The site addressed here on bacterial arsenate reductase poses a mixed chemical problem. Its helices and loops place small and greasy side chains among acidic and basic ones, so a binder has to cover nonpolar surface while accommodating charged groups that are otherwise comfortable in water. The binder is a nanobody (VHH), which can use its framework as well as its three CDR loops.

Target sequence: MNVTLWHNPGCGSSKNALDYLRDKGIEPTIYLYLKEKPDAAVLTQILTQLKAKPSDILRPKEKLGEDLGLYAEGVPEETILAAMAANAKLIQRPVAITDKGAVIARPKTKIDEIL

Starting nanobody: EVQLVESGGGLVQPGGSLRLSCAASGFTGIDILAYWVRQAPGKGLEWVATINQDGSSIYYVDSVKGRFTISRDNAKKSLYLQMNSLRAEDTAVYYCARLGEYYDGSGYYQSEAAYRGQGTLVTVSS

In silico complex, binder last:
């Protein structure tokens, strides 16, 4: 079973998802999205797999998101997508991906949907 | 160093017009998206209008549609907001924001380029 995990080692939920996969005997391919800095094309691809809009994967309550007005009512999805491409720390984590689809692993047991 | 400076605010009567400008300096990269947000006294930020690099995609918050026009001049690295038929509810500090890459002269592109200026005050009052 090939699993890719969009991982932030400094994030508790991201570590929980990694540990969850390892407890099942699965070693995921780690995508360090904060270092890789996915562009709009990569983000559009993952959003398709998630069956989600940009606003669905925008991290809530981040200072940068507040400063840019991204949580304001009516912000176009294109604006949110561009902001996440320019600032990867705005992207919700962890994301787990298999040949069956993708999920935001919050909670970590959502991964079971795509195993 | 990238700097954004908003200007063109002021005091105006209801029904009046103002044109806001946002000038960028030190911005050497591709500006993929630019937009205006505003903050009314005692309230949070509200998104107002967005324009992409070539002007092919433009969006407005419903409350300003038909009254405000966002535009840009890429040669001058400037963003504009033409505000017509102004209402008391439009009273706010207006900020421009820009997203893009820029080259800082170090031999490397900076990929996290999100900038906001200091704002310009628009007061609509009789």
């Amino acid at each position: 079973m090939n699993v890719t995990l969009w991982h932030n080692p400094g994030c508790g939920s991201s570590k929980n998802a990694l540990d969850y996969l390892r407890d099942k005997g699965i070693e995921p391919t780690i995508y360090l999205y904060l270092k890789e800095k996915p562009d709009a094309a990569v983000l559009t691809q993952i959003l398709t797999q998630l069956k989600a809009k940009p606003s669905d994967i925008l991290r809530p309550k981040e200072k940068l998101g507040e400063d840019l007005g991204l949580y304001a009512e009516g912000v176009p999805e294109e604006t949110i997508l561009a902001a996440m491409a320019a600032n990867a720390k705005l992207i919700q984590r962890p994301v787990a991906i298999t040949d069956k689809g993708a999920v935001i692993a919050r909670p970590k047991t959502k991964i079971d949907e795509i195993l | 160093e990238v700097q954004l400076v908003e200007s063109g605010g002021g005091l105006v009567q209801p029904g009046g017009s103002l044109r806001l400008s946002c000038a960028a300096s030190g911005f050497t990269g591709i500006d993929i998206l630019a937009y205006w947000v505003r903050q009314a006294p005692g309230k949070g930020l509200e998104w107002v209008a967005t324009i992409n690099q070539d002007g092919s995609s433009i969006y407005y918050v419903d409350s300003v549609k038909g009254r405000f026009t966002i535009s840009r001049d890429n040669a001058k690295k400037s963003l504009y907001l033409q505000m017509n038929s102004l209402r008391a509810e439009d009273t706010a500090v207006y900020y421009c924001a820009r997203l893009g890459e820029y080259y800082d002269g170090s031999g490397y592109y900076q990929s996290e380029a999100a900038y906001r200026g200091q704002g310009t005050l628009v007061t609509v009052s009789s």

Every structure and binding outcome described here is computed, not measured. Residues are numbered sequentially along each chain, not by an antibody convention. Each design is made from, and compared with, the best one so far, called the baseline.

## Design 1

Q: In the starting nanobody, Ile32 in CDR1 has no consistent partner, Thr50 in CDR2 hydrogen-bonds to target Thr79, and Ala114 in CDR3 rests against target Leu68. What follows from making I32L, T50V and A114V together?

A: The design is less likely to bind, by the model, and the swaps are dropped. No reliable pose emerges, so new contacts cannot be read. Valine resembles threonine in shape but lacks its hydroxyl, and the extra bulk at 114 might crowd target Leu68, but no single swap can be blamed.

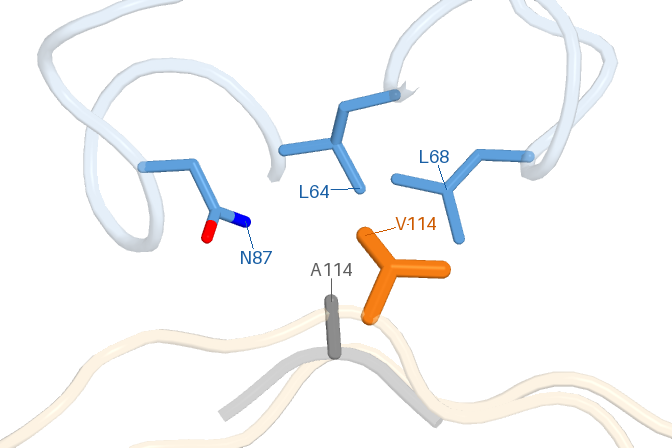
A114V, with the variant laid onto the earlier pose, shows the old side chain in gray, the new one in orange, and target Leu64, Leu68 and Asn87 in blue. Here and below, any dashes link polar atoms that lie close in one sampled model; the text counts only contacts that most of the models share.

## Design 2

Q: Binder Thr50 hydrogen-bonds to target Thr79. How does T50S fare, which keeps the hydroxyl and removes the methyl group?

A: The swap is predicted to be deleterious, and Thr50 stays. The nanobody cannot be placed with confidence. A hydroxyl alone is apparently not enough, perhaps because threonine's methyl fills space or helps orient the hydrogen bond.

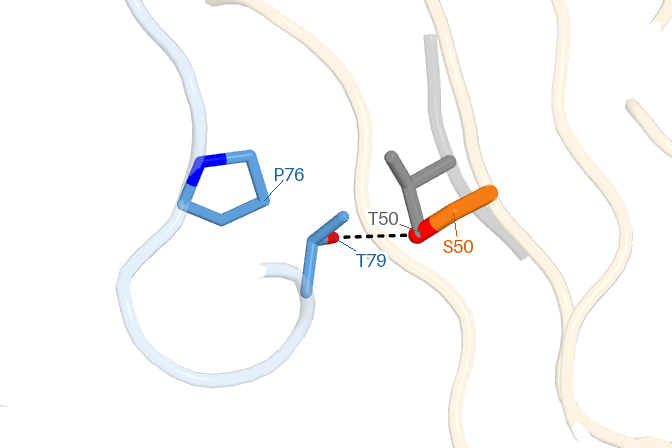
T50S is shown with target Pro76 and Thr79.

## Design 3

Q: Ser57 in CDR2 only grazes target Glu78. What does S57D do?

A: By the model, it makes binding less likely, so the baseline stands. There is no dependable pose to inspect, but a carboxylate placed near target Glu78 would plausibly be repelled.

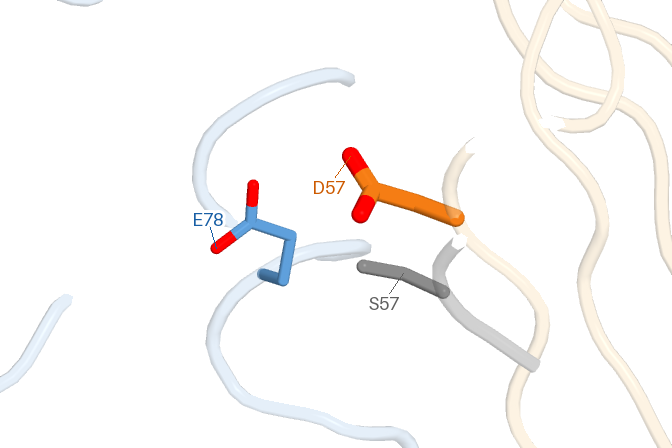
S57D is shown beside target Glu78.

## Design 4

Q: T50D puts an acid where binder Thr50 hydrogen-bonds to target Thr79. What is the effect?

A: The predicted effect is deleterious, and the starting design remains the baseline. The binding geometry is uncertain. Aspartate can accept hydrogen bonds, but stripping water from its charge probably costs more than the neutral target Thr79 can repay.

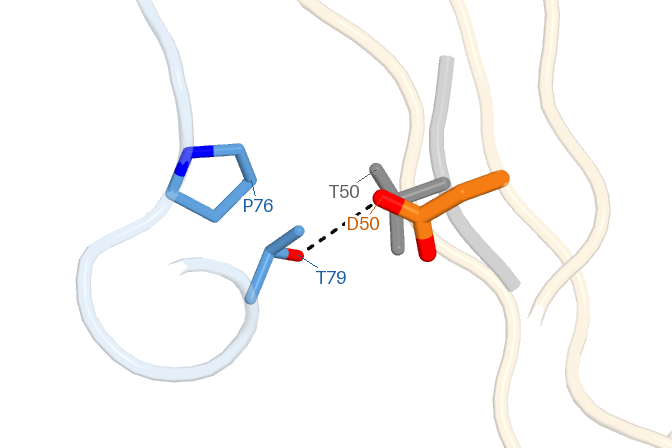
T50D appears with target Pro76 and Thr79.

## Design 5

Q: Ile30 in CDR1 and Ala113 in CDR3 make no lasting contact with the target, while binder Ser57 brushes target Glu78. What happens with I30V, S57M and A113G?

A: This design is far more likely to bind, by the model, and becomes the baseline with all three swaps. Val30 still has no steady partner. Met57 lies against target Glu78, and the backbone of Gly113 hydrogen-bonds to the backbone of target Ala86. Methionine's reach and glycine's freedom to bring a main chain close may both help, though their shares cannot be separated.

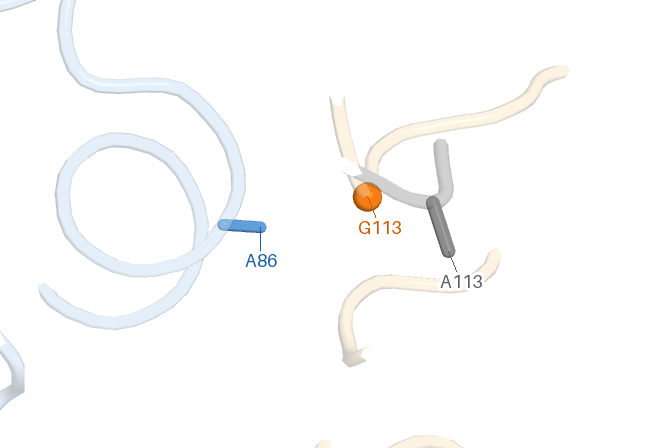
A113G is shown with target Ala86.

## Design 6

Q: Leu99 in CDR3 sits against Ala82 and Ala83 on a target helix. How does the aromatic swap L99F compare?

A: It is predicted to be strongly deleterious, and leucine is kept. No trustworthy pose results. Alanines let a partner come very near the helix backbone, so a rigid ring may have too little room where leucine fits.

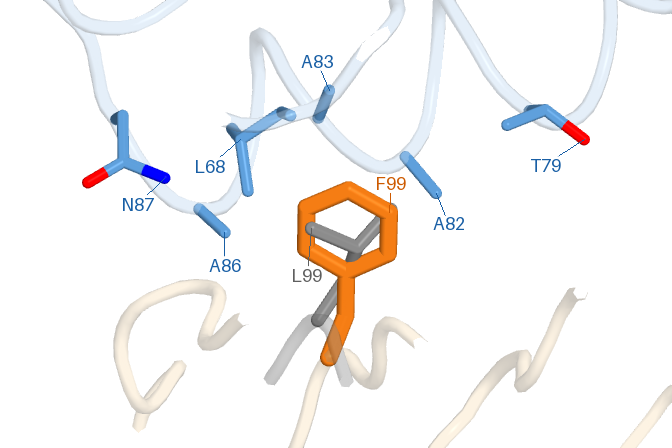
L99F is shown among target Leu68, Thr79, Ala82, Ala83, Ala86 and Asn87.

## Design 7

Q: Glu112 in CDR3 leans on target Asn87. What comes of E112H?

A: Binding becomes much less likely, by the model, so Glu112 stays. The complex is too uncertain to show what histidine touches. A flexible carboxylate may suit the asparagine amide, and the nearby target Lys89, better than a mostly neutral ring does.

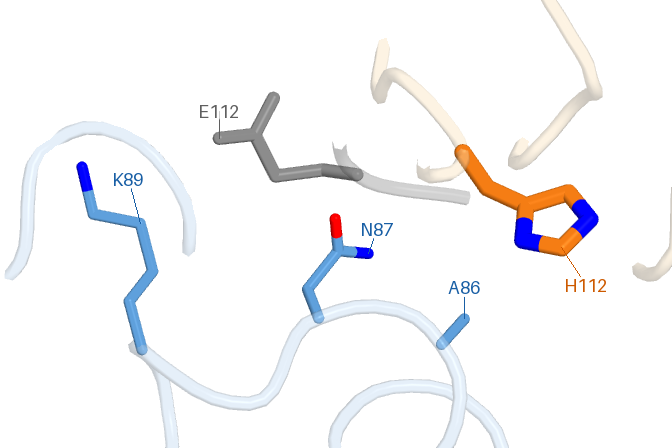
E112H is shown with target Ala86, Asn87 and Lys89.

## Design 8

Q: Tyr109 in CDR3 makes only glancing contact with Lys37 in a target loop. What does Y109R do?

A: The swap is predicted to be beneficial and joins the baseline. Arg109 lies along target Lys37 and hydrogen-bonds to its backbone, and the arginine's own backbone also bonds to that lysine. Elsewhere, binder Arg116 stops packing against target Asp67. Pairing two positive residues looks unpromising, but arginine is a good donor to backbone carbonyls, which probably outweighs the repulsion.

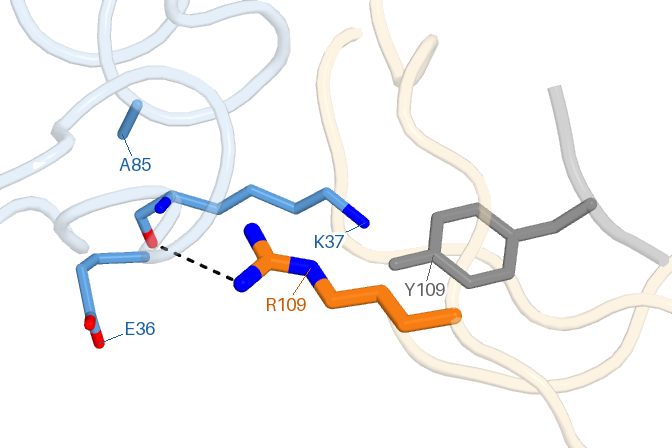
Y109R, with the old binder laid onto the new pose, is shown with target Glu36, Lys37 and Ala85.

## Design 9

Q: Binder Leu99 now covers target Ala82, Ala83 and Ala86. What is the result of L99W?

A: The model makes this design far less likely to bind, and it is set aside. It yields no credible pose. Phenylalanine and tryptophan fare alike here, which suggests that the space over these alanines cannot take a large aromatic group.

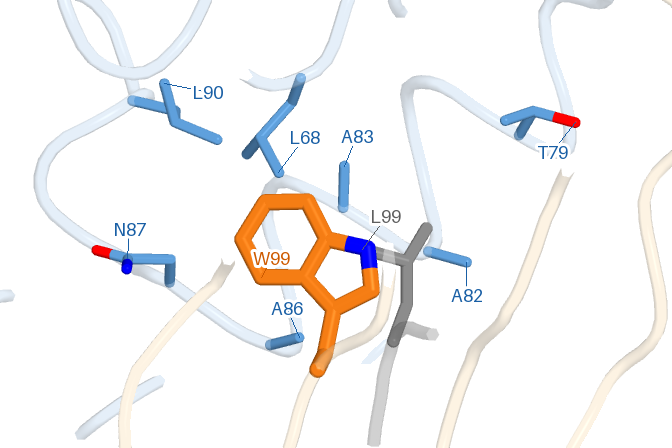
L99W is shown amid target residues including Leu68, Ala82, Ala83, Ala86 and Leu90.

## Design 10

Q: Tyr59 in CDR2 contacts target Pro76 and Glu78 and hydrogen-bonds to the latter. Binder Leu99 covers the target's alanine patch, and binder Arg109 bonds to target Lys37. How do Y59L, L99I and R109Q fare together?

A: The combination is predicted to be strongly deleterious, and none of it is carried forward. Leu59 keeps target Pro76 but loses Glu78, Ile99 shifts to target Leu68 and Ala83, and Gln109 hardly reaches target Lys37. Binder Gly113 also loses its backbone bond to target Ala86, which binder Ile32 now touches. Framework Leu45 leaves target Gly69 for Ala72 and forms a backbone bond with target Glu73.

These scattered changes suggest that the nanobody settles differently. The lost hydrogen bonds are a likely cost, but no one swap is isolated as the cause.

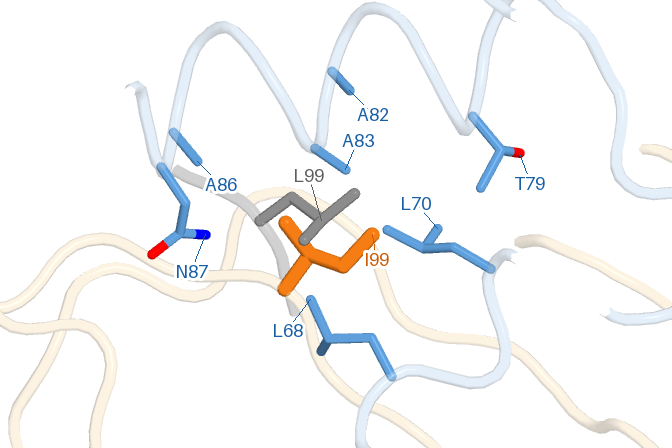
L99I is shown with target residues including Leu68, Ala82, Ala83 and Ala86.

## Design 11

Q: Binder Arg109 both packs against and hydrogen-bonds to target Lys37. What happens when R109D reverses its charge?

A: By the model, the design is much less likely to bind, and arginine stays. Asp109 finds no stable partner, and binder Leu99 loses target Ala86, although binder Arg116 regains its packing on target Asp67. An acid might seem a natural match for lysine, but aspartate is probably too short, and its side chain cannot donate a hydrogen bond to the target backbone.

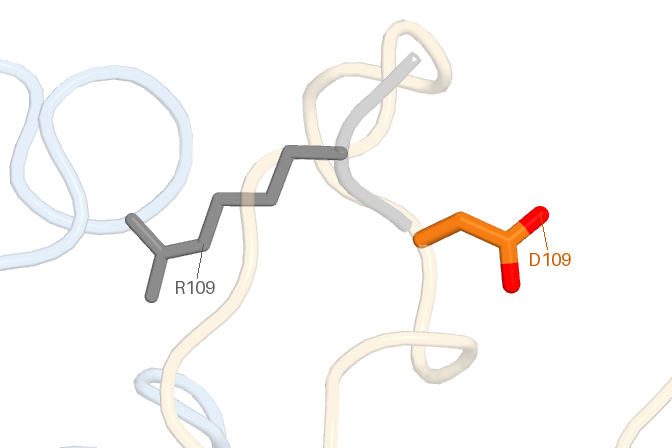
R109D is shown with the old binder laid onto the new pose and no target residue near enough to draw.

## Design 12

Q: Binder Met57 rests on target Glu78. How does M57R compare?

A: The prediction is a beneficial swap, and this design becomes the baseline. Arg57 keeps the packing and adds a salt bridge to target Glu78. Binder Tyr59 no longer packs on that glutamate, and the backbone of binder Arg109 gives up its bond to target Lys37. The charge pair apparently outweighs these losses, which fits the deleterious prediction for aspartate at 57.

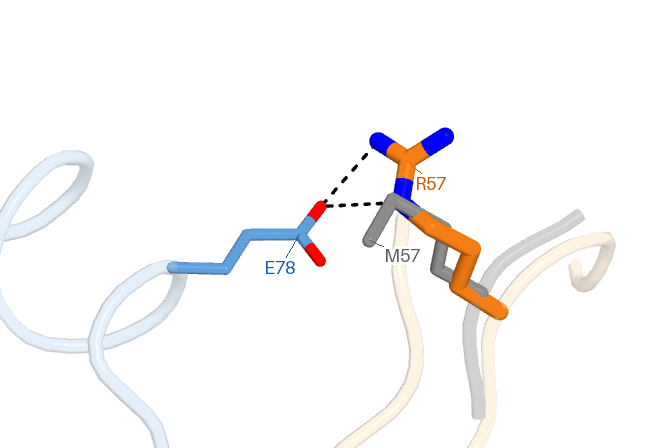
M57R is shown beside target Glu78.

## Design 13

Q: Binder Arg109 now lies on target Lys37 and hydrogen-bonds to the backbones of target Lys37 and Ala85. What does R109S do?

A: It leaves the nanobody less likely to bind, by the model, and is not kept. Ser109 only skims target Lys37, and binder Glu112 loses a hydrogen bond to target Asn87. Serine can donate a hydrogen bond, but it presumably lacks the reach to link these two stretches of target backbone.

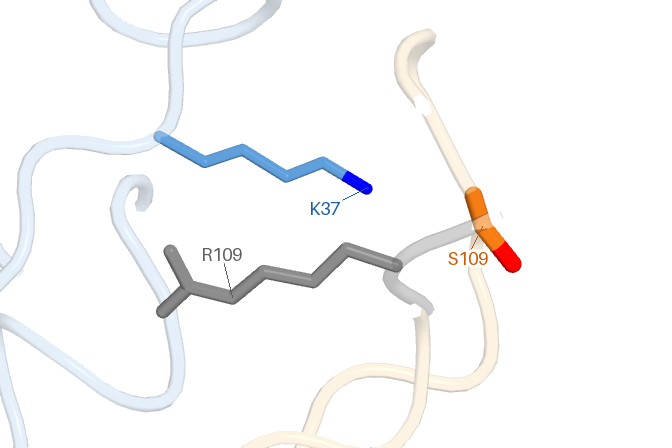
R109S, with the old binder laid onto the new pose, is shown with target Lys37.

## Design 14

Q: Tyr115 in CDR3 has only a faint contact with target Leu68. What is the effect of Y115W?

A: The swap is predicted to be neutral, so the baseline keeps tyrosine. Trp115 touches target Leu68 just as lightly. The position seems too peripheral for a larger ring to matter.

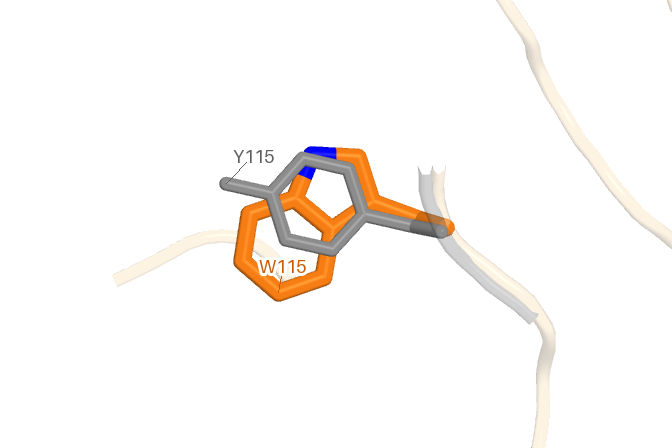
Y115W is shown with no target residue close enough to draw.

## Design 15

Q: Binder Ile32 now packs against target Ala82, binder Arg57 packs and pairs with target Glu78, and Ser111 in CDR3 lightly touches target Lys37, Ala86 and Asn87. What follows from I32L, R57K and S111K?

A: The design is about as likely to bind as the baseline, by the model, and does not replace it. Leu32 still meets target Ala82, Lys57 keeps the salt bridge to target Glu78 without the packing, and Lys111 rests on target Lys37. The swaps at 32 and 57 largely preserve the chemistry, which may explain the result, though small gains and losses could also cancel.

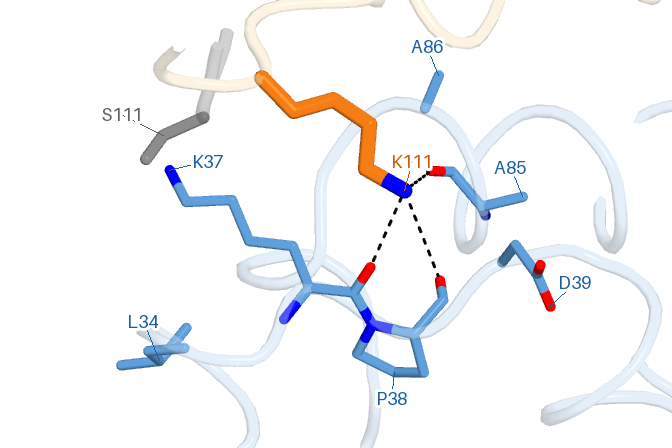
S111K is shown with target Leu34, Lys37, Pro38, Asp39, Ala85 and Ala86.

## What the target wants

The best overall is Design 12, which differs from the start by I30V, S57R, Y109R and A113G. By the model, it is far more likely to bind than the starting nanobody, and its interface is predicted with confidence.

Final nanobody: EVQLVESGGGLVQPGGSLRLSCAASGFTGVDILAYWVRQAPGKGLEWVATINQDGSRIYYVDSVKGRFTISRDNAKKSLYLQMNSLRAEDTAVYYCARLGEYYDGSGYRQSEGAYRGQGTLVTVSS

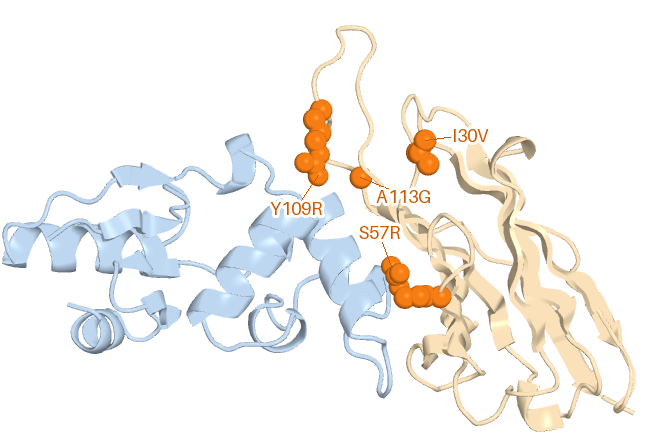
The final complex is shown with the target in pale blue, the binder in pale orange, and side chains that differ from the start as orange spheres.

The predictions favor a close-fitting center built from modest side chains. Binder Ile32, Leu33 and Leu99 together cover the target helix from Glu78 to Ala86, with leucine preferred at 99 and threonine at 50 bonding to target Thr79. Binder Tyr35 and Ala114 meet target Leu68, while framework Leu45, Trp47 and Arg116 contact target Asp67, Gly69 and the loop from Gly74 to Pro76. These supporting contacts are modelled but not tested by single swaps.

Around that center, the predictions favor long polar side chains: a positive residue at 57 and the Tyr59 hydroxyl for target Glu78, arginine at 109 for the backbones of target Lys37 and Ala85, and glutamate at 112 for target Asn87. Glycine at 113 makes a backbone bond to target Ala86, although its benefit appears only alongside other swaps.

They disfavor aromatic bulk at 99, serine or aspartate at 50, an acid at 57, short or acidic side chains at 109, and histidine at 112.